Mutations in a nanobody modelled against a DUF7683 protein

The target was a DUF7683 domain-containing protein from Bacteroidota.

Target sequence: METEVQRLISWFDKETDSLISEYNIEVLISLDELKTIFDPYPDDPLMYMVYDISPEIGVSLNKYFPFSFDFEKYSYQLDCFTAGT

Starting nanobody, numbered sequentially along the chain: QVQLVETGGGLVQTGGSLRLSCKASGRTRIIKTVGWFRQAPGKERDFVAKIILRYGSTTYADSVKGRFTISRDNASNMVYLLMNNLKPEDTAVYYCAAKDHILFDGLRPEYYNYWGQGTQVTVSS

The two are predicted to dock like this:
């Protein structure tokens, strides 16, 4: 039985490592599209782990949806959470 | 990389209380679940409690329900285990562990990626 998930961008203050905010991208980009951008580990085919978002990955994501990155101030990652849990 | 350090272990009499602390450092933003496990001499590591950091939801082993409370302070990257009404059978090395993924229920030690060094808890009769 596959787990229903929600995928989002999370970003953190580079100085304090505190969570700043989250942006749910589940309806904006598919798992197959994410796989082409992130090149997931072989043992994580459903991308359930956390993946860092580099500036290059940020450019690729912007092809699918607008998002204002500030890599000088923030660290960004792709997160995955179970729906309703 | 994530580092975990436990503190708060010690010697306590039956019926007493201790609060264990787990300080996380490093890439703490990847942590999804924190769990406490314990290992008595000659035994495997057994599940004690876990907390899912996003929701604050908690799960306890049956043997500790009603006596132990797991909690968190997100601002300080701390997770706590408050142990009340301690019994001699609670004597063990207690380990803090962290999971960076959503797979499985987190009740088994093999699902956790990062481990602390352990802190001894000894409950005297």
């Amino acid at each position: 039985m596959e787990t229903e998930v929600q995928r989002l961008i999370s970003w953190f203050d580079k100085e304090t490592d505190s969570l700043i905010s989250e942006y749910n991208i589940e309806v904006l980009i598919s798992l197959d599209e994410l796989k082409t951008i992130f090149d997931p580990y072989p043992d994580d085919p459903l991308m359930y782990m956390v993946y860092d978002i580099s500036p290059e990955i940020g450019v690729s994501l912007n092809k699918y949806f607008p998002f204002s990155f500030d890599f000088e101030k923030y660290s960004y990652q792709l997160d995955c959470f179970t729906a309703g849990t | 990389q994530v580092q975990l350090v436990e503190t708060g272990g010690g010697l306590v009499q039956t019926g007493g209380s201790l609060r264990l602390s787990c300080k996380a450092s490093g890439r703490t933003r990847i942590i999804k679940t924190v769990g406490w496990f314990r290992q008595a001499p000659g035994k495997e590591r057994d599940f004690v409690a876990k907390i899912i950091l996003r929701y604050g939801s908690t799960t306890y082993a049956d043997s500790v329900k009603g006596r132990f409370t797991i909690s968190r302070d997100n601002a300080s990257n701390m997770v706590y285990l408050l142990m009340n009404n301690l019994k001699p059978e609670d004597t063990a090395v207690y380990y803090c562990a962290a999971k960076d993924h959503i797979l499985f229920d987190g009740l088994r030690p093999e699902y956790y990626n990062y481990w602390g060094q352990g802190t001894q808890v000894t409950v005297s009769s």

All structures and effects on binding described here were computed rather than measured.

The first step was Y55R in the nanobody's CDR2, where the tyrosine lay against target T85 and hydrogen-bonded to the backbone of T82 and T85. Predicted binding improved, and this became the working design. The arginine traded those contacts for a salt bridge with target E22, while its neighbour R54 gained contacts with target S10, L19 and D79. Better engagement of this acidic patch may have helped in this background.

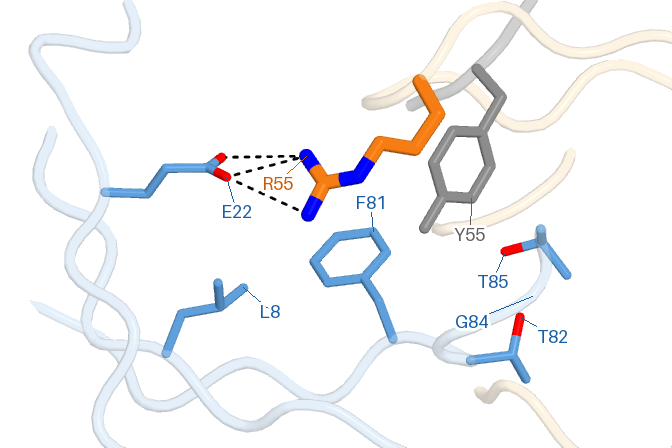
Y55R, with the old side chain in gray, the new in orange, and target residues including E22, T82 and T85 in blue. Only one of the repeated predictions is pictured each time, with dashes for its possible hydrogen bonds; the description keeps to bonds found in a majority of the models.

Next, D100Q replaced a CDR3 aspartate that only grazed target M49 and V50. Predicted binding was essentially unchanged, and the mutation was not kept. The glutamine settled against M49, and nanobody H101 against target Y48, but this extra packing apparently offered little net benefit.

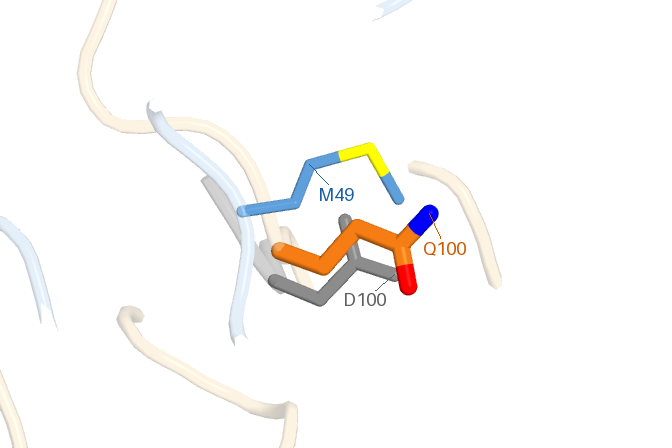
D100Q beside target M49.

In CDR1, K32R changed a lysine that formed a salt bridge with target D79, touched F81 and hydrogen-bonded to the backbone of Y48 and C80. The calculation disfavored it, so lysine stayed. Arginine preserved the salt bridge and the F81 contact but lost the backbone hydrogen bonds, and a salt bridge gained between nanobody R29 and target D52 did not compensate. Lysine's compact ammonium group probably fitted the backbone carbonyls better than a broad, flat guanidinium.

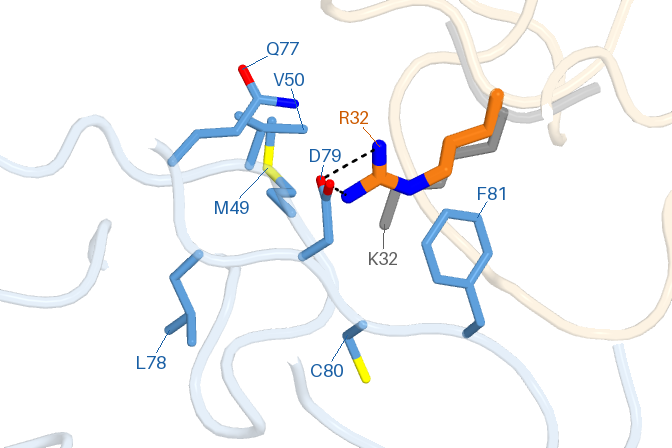
K32R near target D79, C80 and F81.

The CDR2 mutation I52Y put an aromatic ring in place of an isoleucine resting on target T85. It made no appreciable difference to predicted binding and was set aside. The tyrosine rested on the same threonine, its ring and hydroxyl finding no further partner.

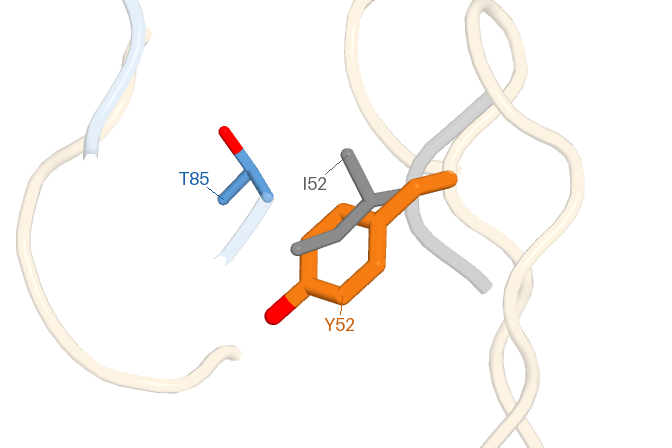
I52Y beside target T85.

H101R altered a CDR3 histidine in glancing contact with target Y48 and M49. Predicted binding improved greatly, and R101 joined R55 in the working design. The arginine packed along Y48 and M49 and reached target D43, making both a salt bridge and a hydrogen bond to its backbone. This combination of length and charge seems to have outweighed the contacts lost elsewhere, those of nanobody R29, K32 and L103 with target Q77, F81 and Y48, respectively.

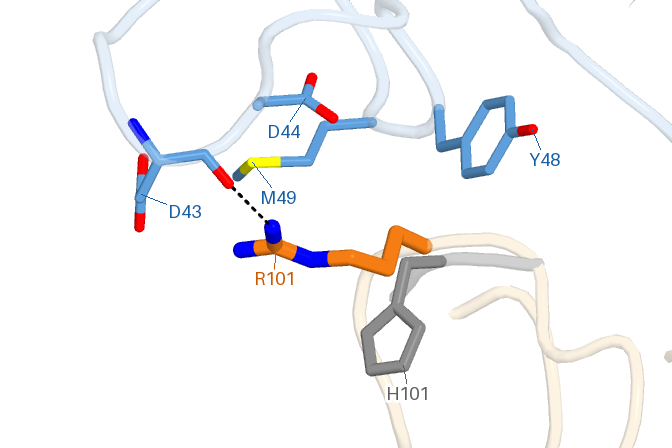
H101R among target D43, D44, Y48 and M49.

K32E reversed the charge of the CDR1 lysine, which now contacted target D79 and the C80 backbone. The calculation strongly disfavored the mutation, and it was dropped. Glutamate held no stable contact with the target. A carboxylate cannot donate the lysine's hydrogen bond and was presumably repelled by D79.

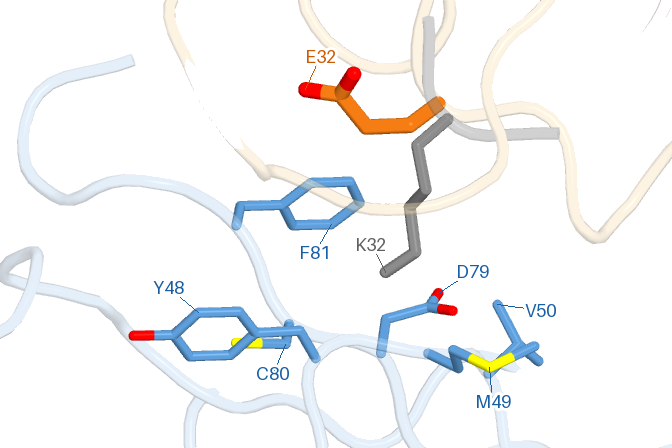
K32E with target Y48, D79, C80 and F81.

R54A shortened a CDR2 arginine that paired with target E22 and D79, hydrogen-bonded to S10 and lay against L19 and F81. Predicted binding was sharply reduced, and R54 was retained. The variant could not be placed reliably on the target, so its contacts could not be read. Most likely, alanine removed too much charge pairing and packing at once.

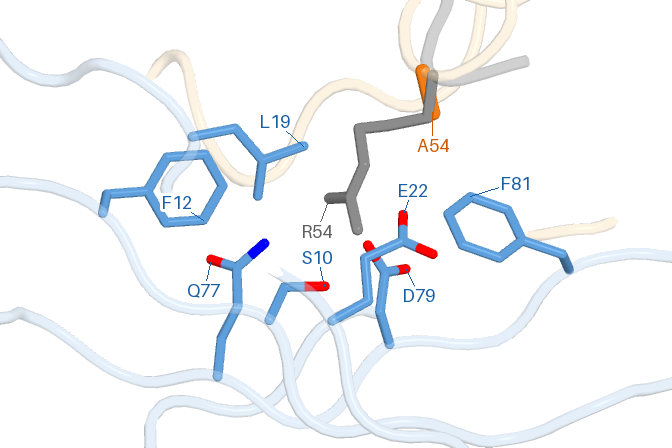
R54A with target S10, L19, E22, D79 and F81.

R55Y restored the starting tyrosine in place of an arginine that by now paired with target E22, touched F81 and T85, and hydrogen-bonded to the T85 backbone. Predicted binding stayed about level, and the working design kept R55. The tyrosine packed against target T82 and bonded to its backbone, while nanobody R54 let go of target S10, L19 and D79. Arginine's earlier advantage was thus not evident with R101 present, for reasons the contacts did not reveal.

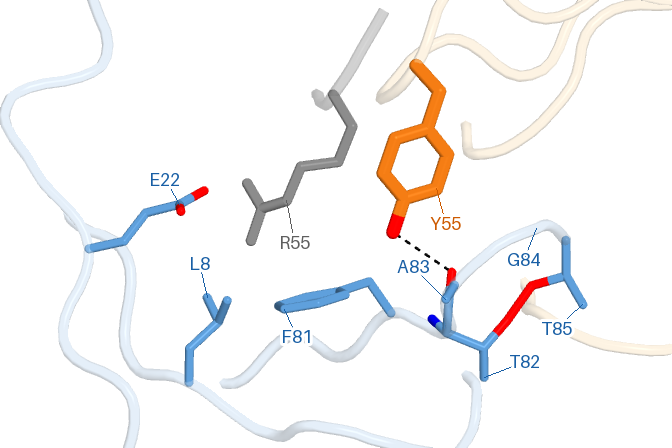
R55Y near target E22, F81, T82 and T85.

Back in CDR1, R29Y replaced an arginine that leaned on target F12 and formed a salt bridge with D17. The mutation was predicted to impair binding severely and was discarded. No trustworthy arrangement of the complex emerged. A tyrosine could in principle pack against F12, so the missing charge or the arginine's flexible reach may have been what mattered.

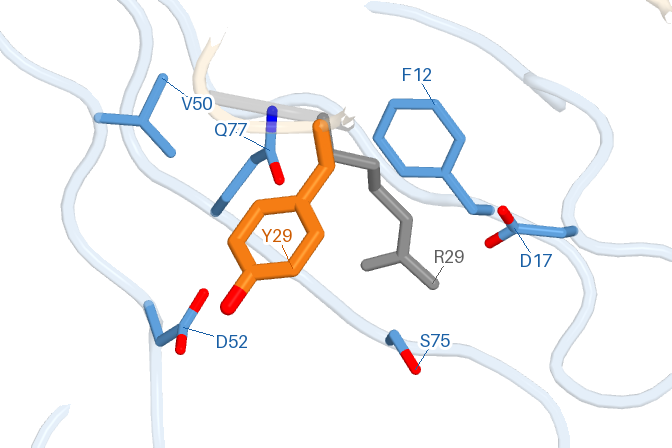
R29Y, with the variant overlaid on the earlier design's pose, near target F12, D17 and Q77.

R55P put proline at the CDR2 position that contacted target E22, F81 and T85. Predicted binding was reduced, and arginine remained. Proline touched target T82 and T85, and nanobody R54 lost the same contacts as it had beside tyrosine. Since tyrosine was tolerated, those losses alone could not explain the result. Proline may have constrained the loop, and it made none of the polar contacts available to the other two residues.

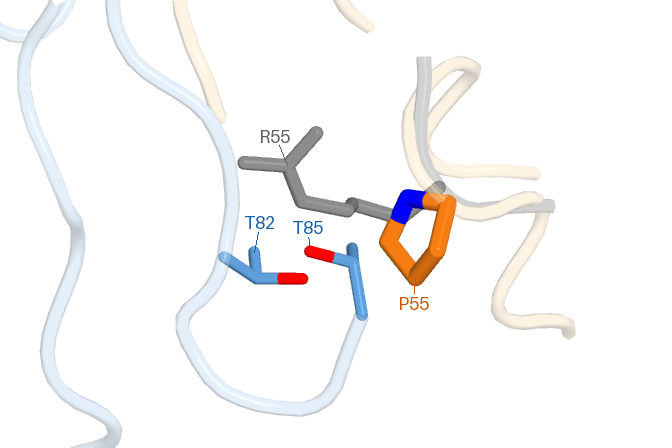
R55P, with the earlier nanobody overlaid on the new pose, beside target T82 and T85.

With K32L, a hydrophobic side chain replaced the lysine bonded to target D79 and C80. This was disfavored by the calculation and not carried forward. Leucine packed against target V50, while nanobody R29 gained a hydrogen bond to target Q77 and nanobody I102 lost touch with target V5. Nonpolar packing appeared to be a poor exchange for the lysine's polar bonds.

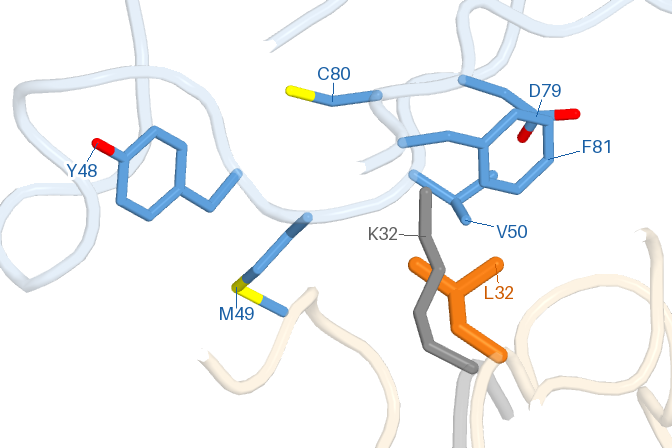
K32L near target V50, D79 and C80.

R29I introduced a branched aliphatic residue where the CDR1 arginine met target F12 and D17. Predicted binding fell steeply, so R29 stayed. As with tyrosine, the nanobody's placement was too uncertain to interpret. Together, the two variants suggested that hydrophobic bulk could not stand in for a long, positively charged side chain here.

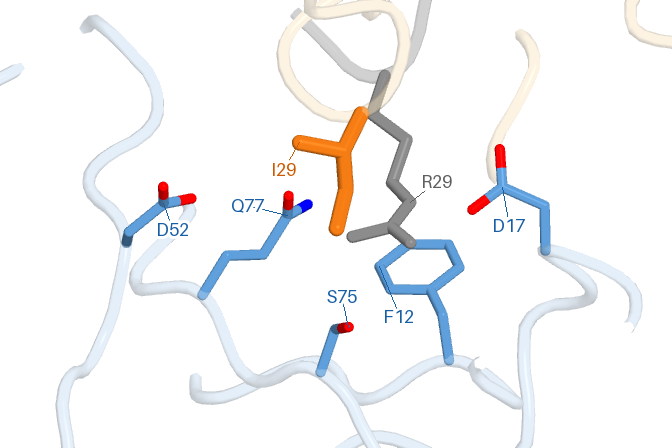
R29I with target F12, D17, D52 and Q77.

L53W enlarged a CDR2 leucine that had no consistent contact with the target. The calculation favored it, and W53 entered the working design. The tryptophan had no consistent contact either, although nanobody R29 regained a backbone hydrogen bond to target Q77. An indirect effect on loop conformation is possible, but the contacts did not establish a cause.

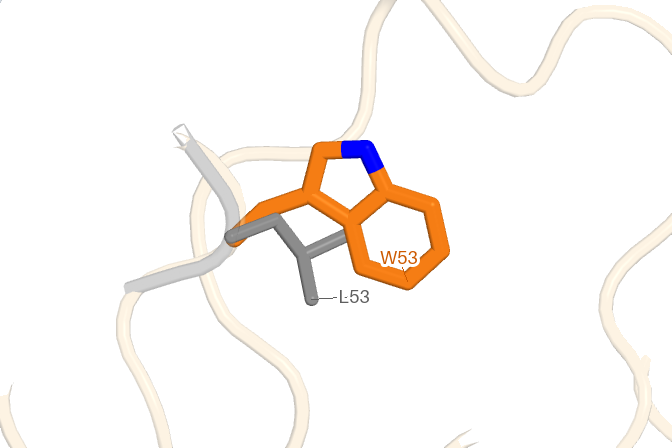
L53W, with no target residue near enough to be drawn.

K32L was then tried with W53 present, again replacing the lysine that engaged target D79 and the C80 backbone. Predicted binding was greatly reduced, and the mutation was rejected. This time leucine lay against target F81, and nanobody F104 lost its contact with target T82. In both backgrounds, the likely cost was the missing salt bridge and hydrogen bond.

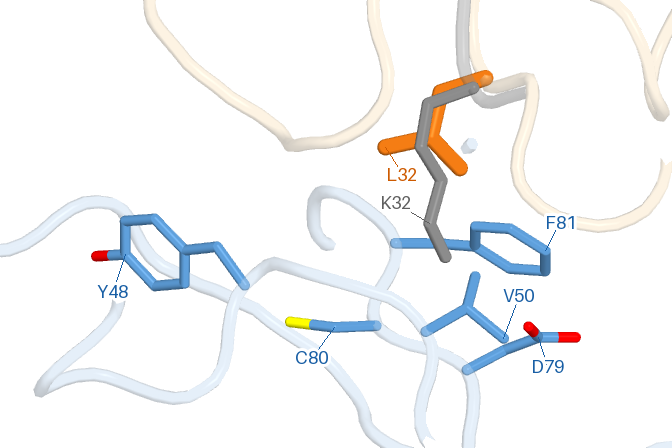
K32L in the W53 background, near target D79, C80 and F81.

K32G removed the side chain reaching target D79 and C80 altogether. It was strongly disfavored by the calculation, leaving the working design as it was. Glycine made no lasting contact, and CDR3 changed its hold: L103 gained packing against target V5, Y48 and T82, but I102 left target V5 and R101 lost its bonds to target D43. The lysine may therefore also have helped seat the neighbouring loop.

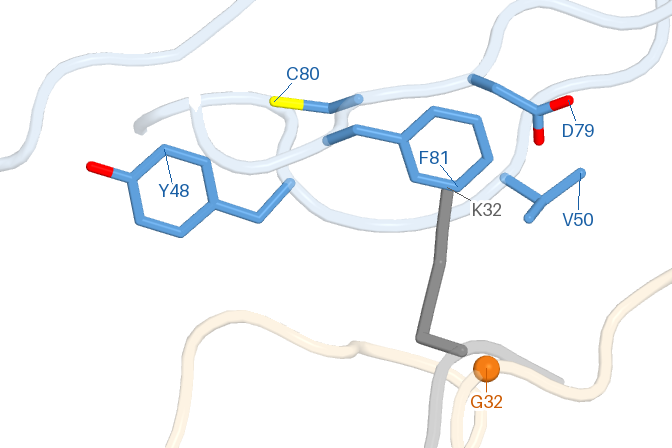
K32G with target Y48, V50, D79 and C80.

R54L substituted leucine for the CDR2 arginine spanning target S10, L19, E22, D79 and F81. The mutation was predicted to impair binding and was not adopted. Leucine packed against target F12 and F81 but could supply neither the salt bridges nor the hydrogen bond, probably the main penalty. Nanobody R29, I30 and R55 also lost contacts with target Q77, V50 and T85, respectively.

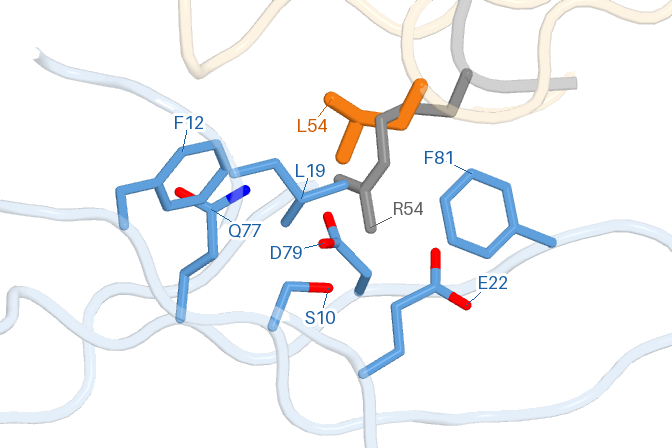
R54L among target F12, E22, D79 and F81.

R54I placed isoleucine in that same network around target E22, D79 and F81. Predicted binding was much reduced, and arginine again stayed. Isoleucine touched only F81, and nanobody R29 lost its backbone bond to target Q77. As with alanine and leucine, lost polar contacts were the likely cause, with leucine's additional packing perhaps softening its penalty.

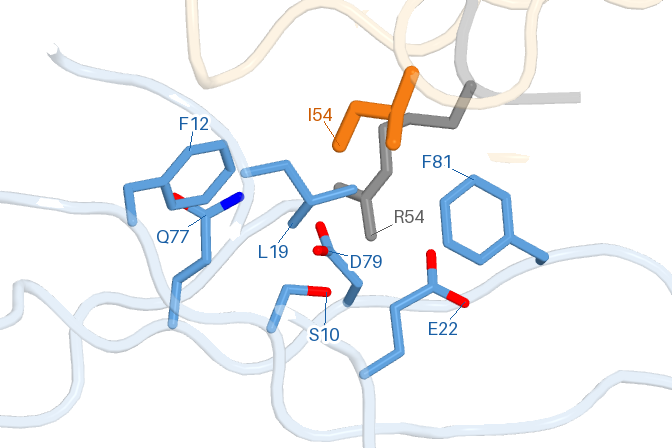
R54I among target S10, E22, D79 and F81.

I30F exchanged the CDR1 isoleucine lying on target V50 for phenylalanine. The calculation disfavored the change, and I30 was kept. The ring still packed against V50, and nanobody R29 gained a hydrogen bond to target Q77, so the contacts gave no clear explanation. The larger ring may simply have fitted less comfortably.

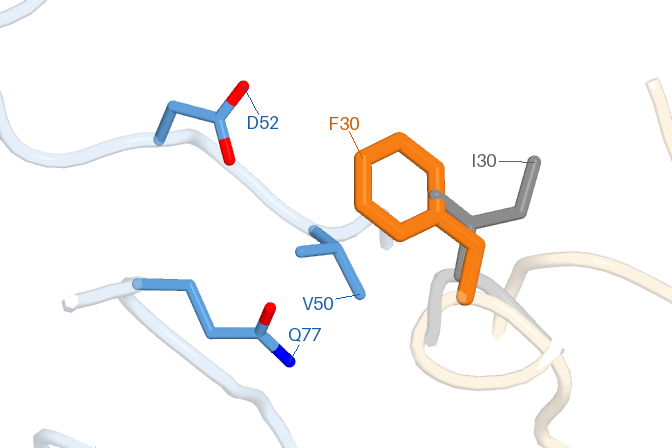
I30F near target V50, D52 and Q77.

The best design overall carried L53W, Y55R and H101R. Its interface was modelled with confidence, and its predicted binding was greatly improved over the start.

Final sequence: QVQLVETGGGLVQTGGSLRLSCKASGRTRIIKTVGWFRQAPGKERDFVAKIIWRRGSTTYADSVKGRFTISRDNASNMVYLLMNNLKPEDTAVYYCAAKDRILFDGLRPEYYNYWGQGTQVTVSS

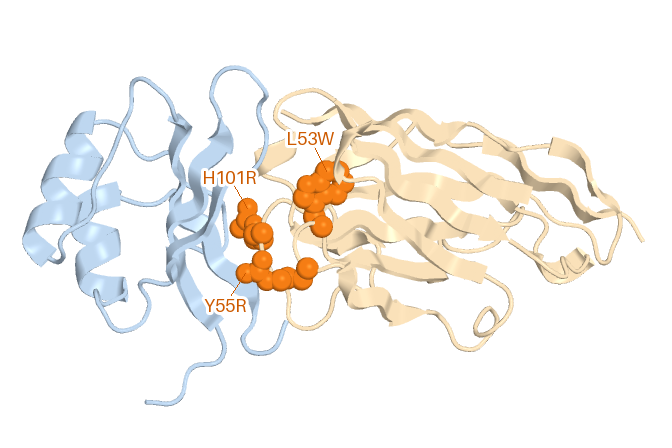
The final complex, with the target in pale blue, the nanobody in pale orange and the side chains of W53, R55 and R101 as orange spheres.

Against this target, the predictions favored long, positively charged side chains that reached acidic residues, often while lying across hydrophobic ones. On the nanobody, that meant R54 at target E22, D79 and F81, R29 at target D17 and F12, and R101 at target D43, Y48 and M49. Position 32 favored lysine specifically, which combined a salt bridge to target D79 with a hydrogen bond to the C80 backbone. Position 55 accepted arginine or tyrosine once R101 was present, and tryptophan was favored at 53 without a steady contact of its own.

Around these, nanobody I30 covered target V50, while I102 and F104 packed around target Y48 and T82, and R27 paired with target D52. The latter three nanobody positions were never mutated, so their preferences remain untested. The predictions argued against neutral, acidic or even arginine replacements for K32, uncharged replacements for R29 or R54, proline at 55 and phenylalanine at 30, and they showed no gain from glutamine at 100 or tyrosine at 52.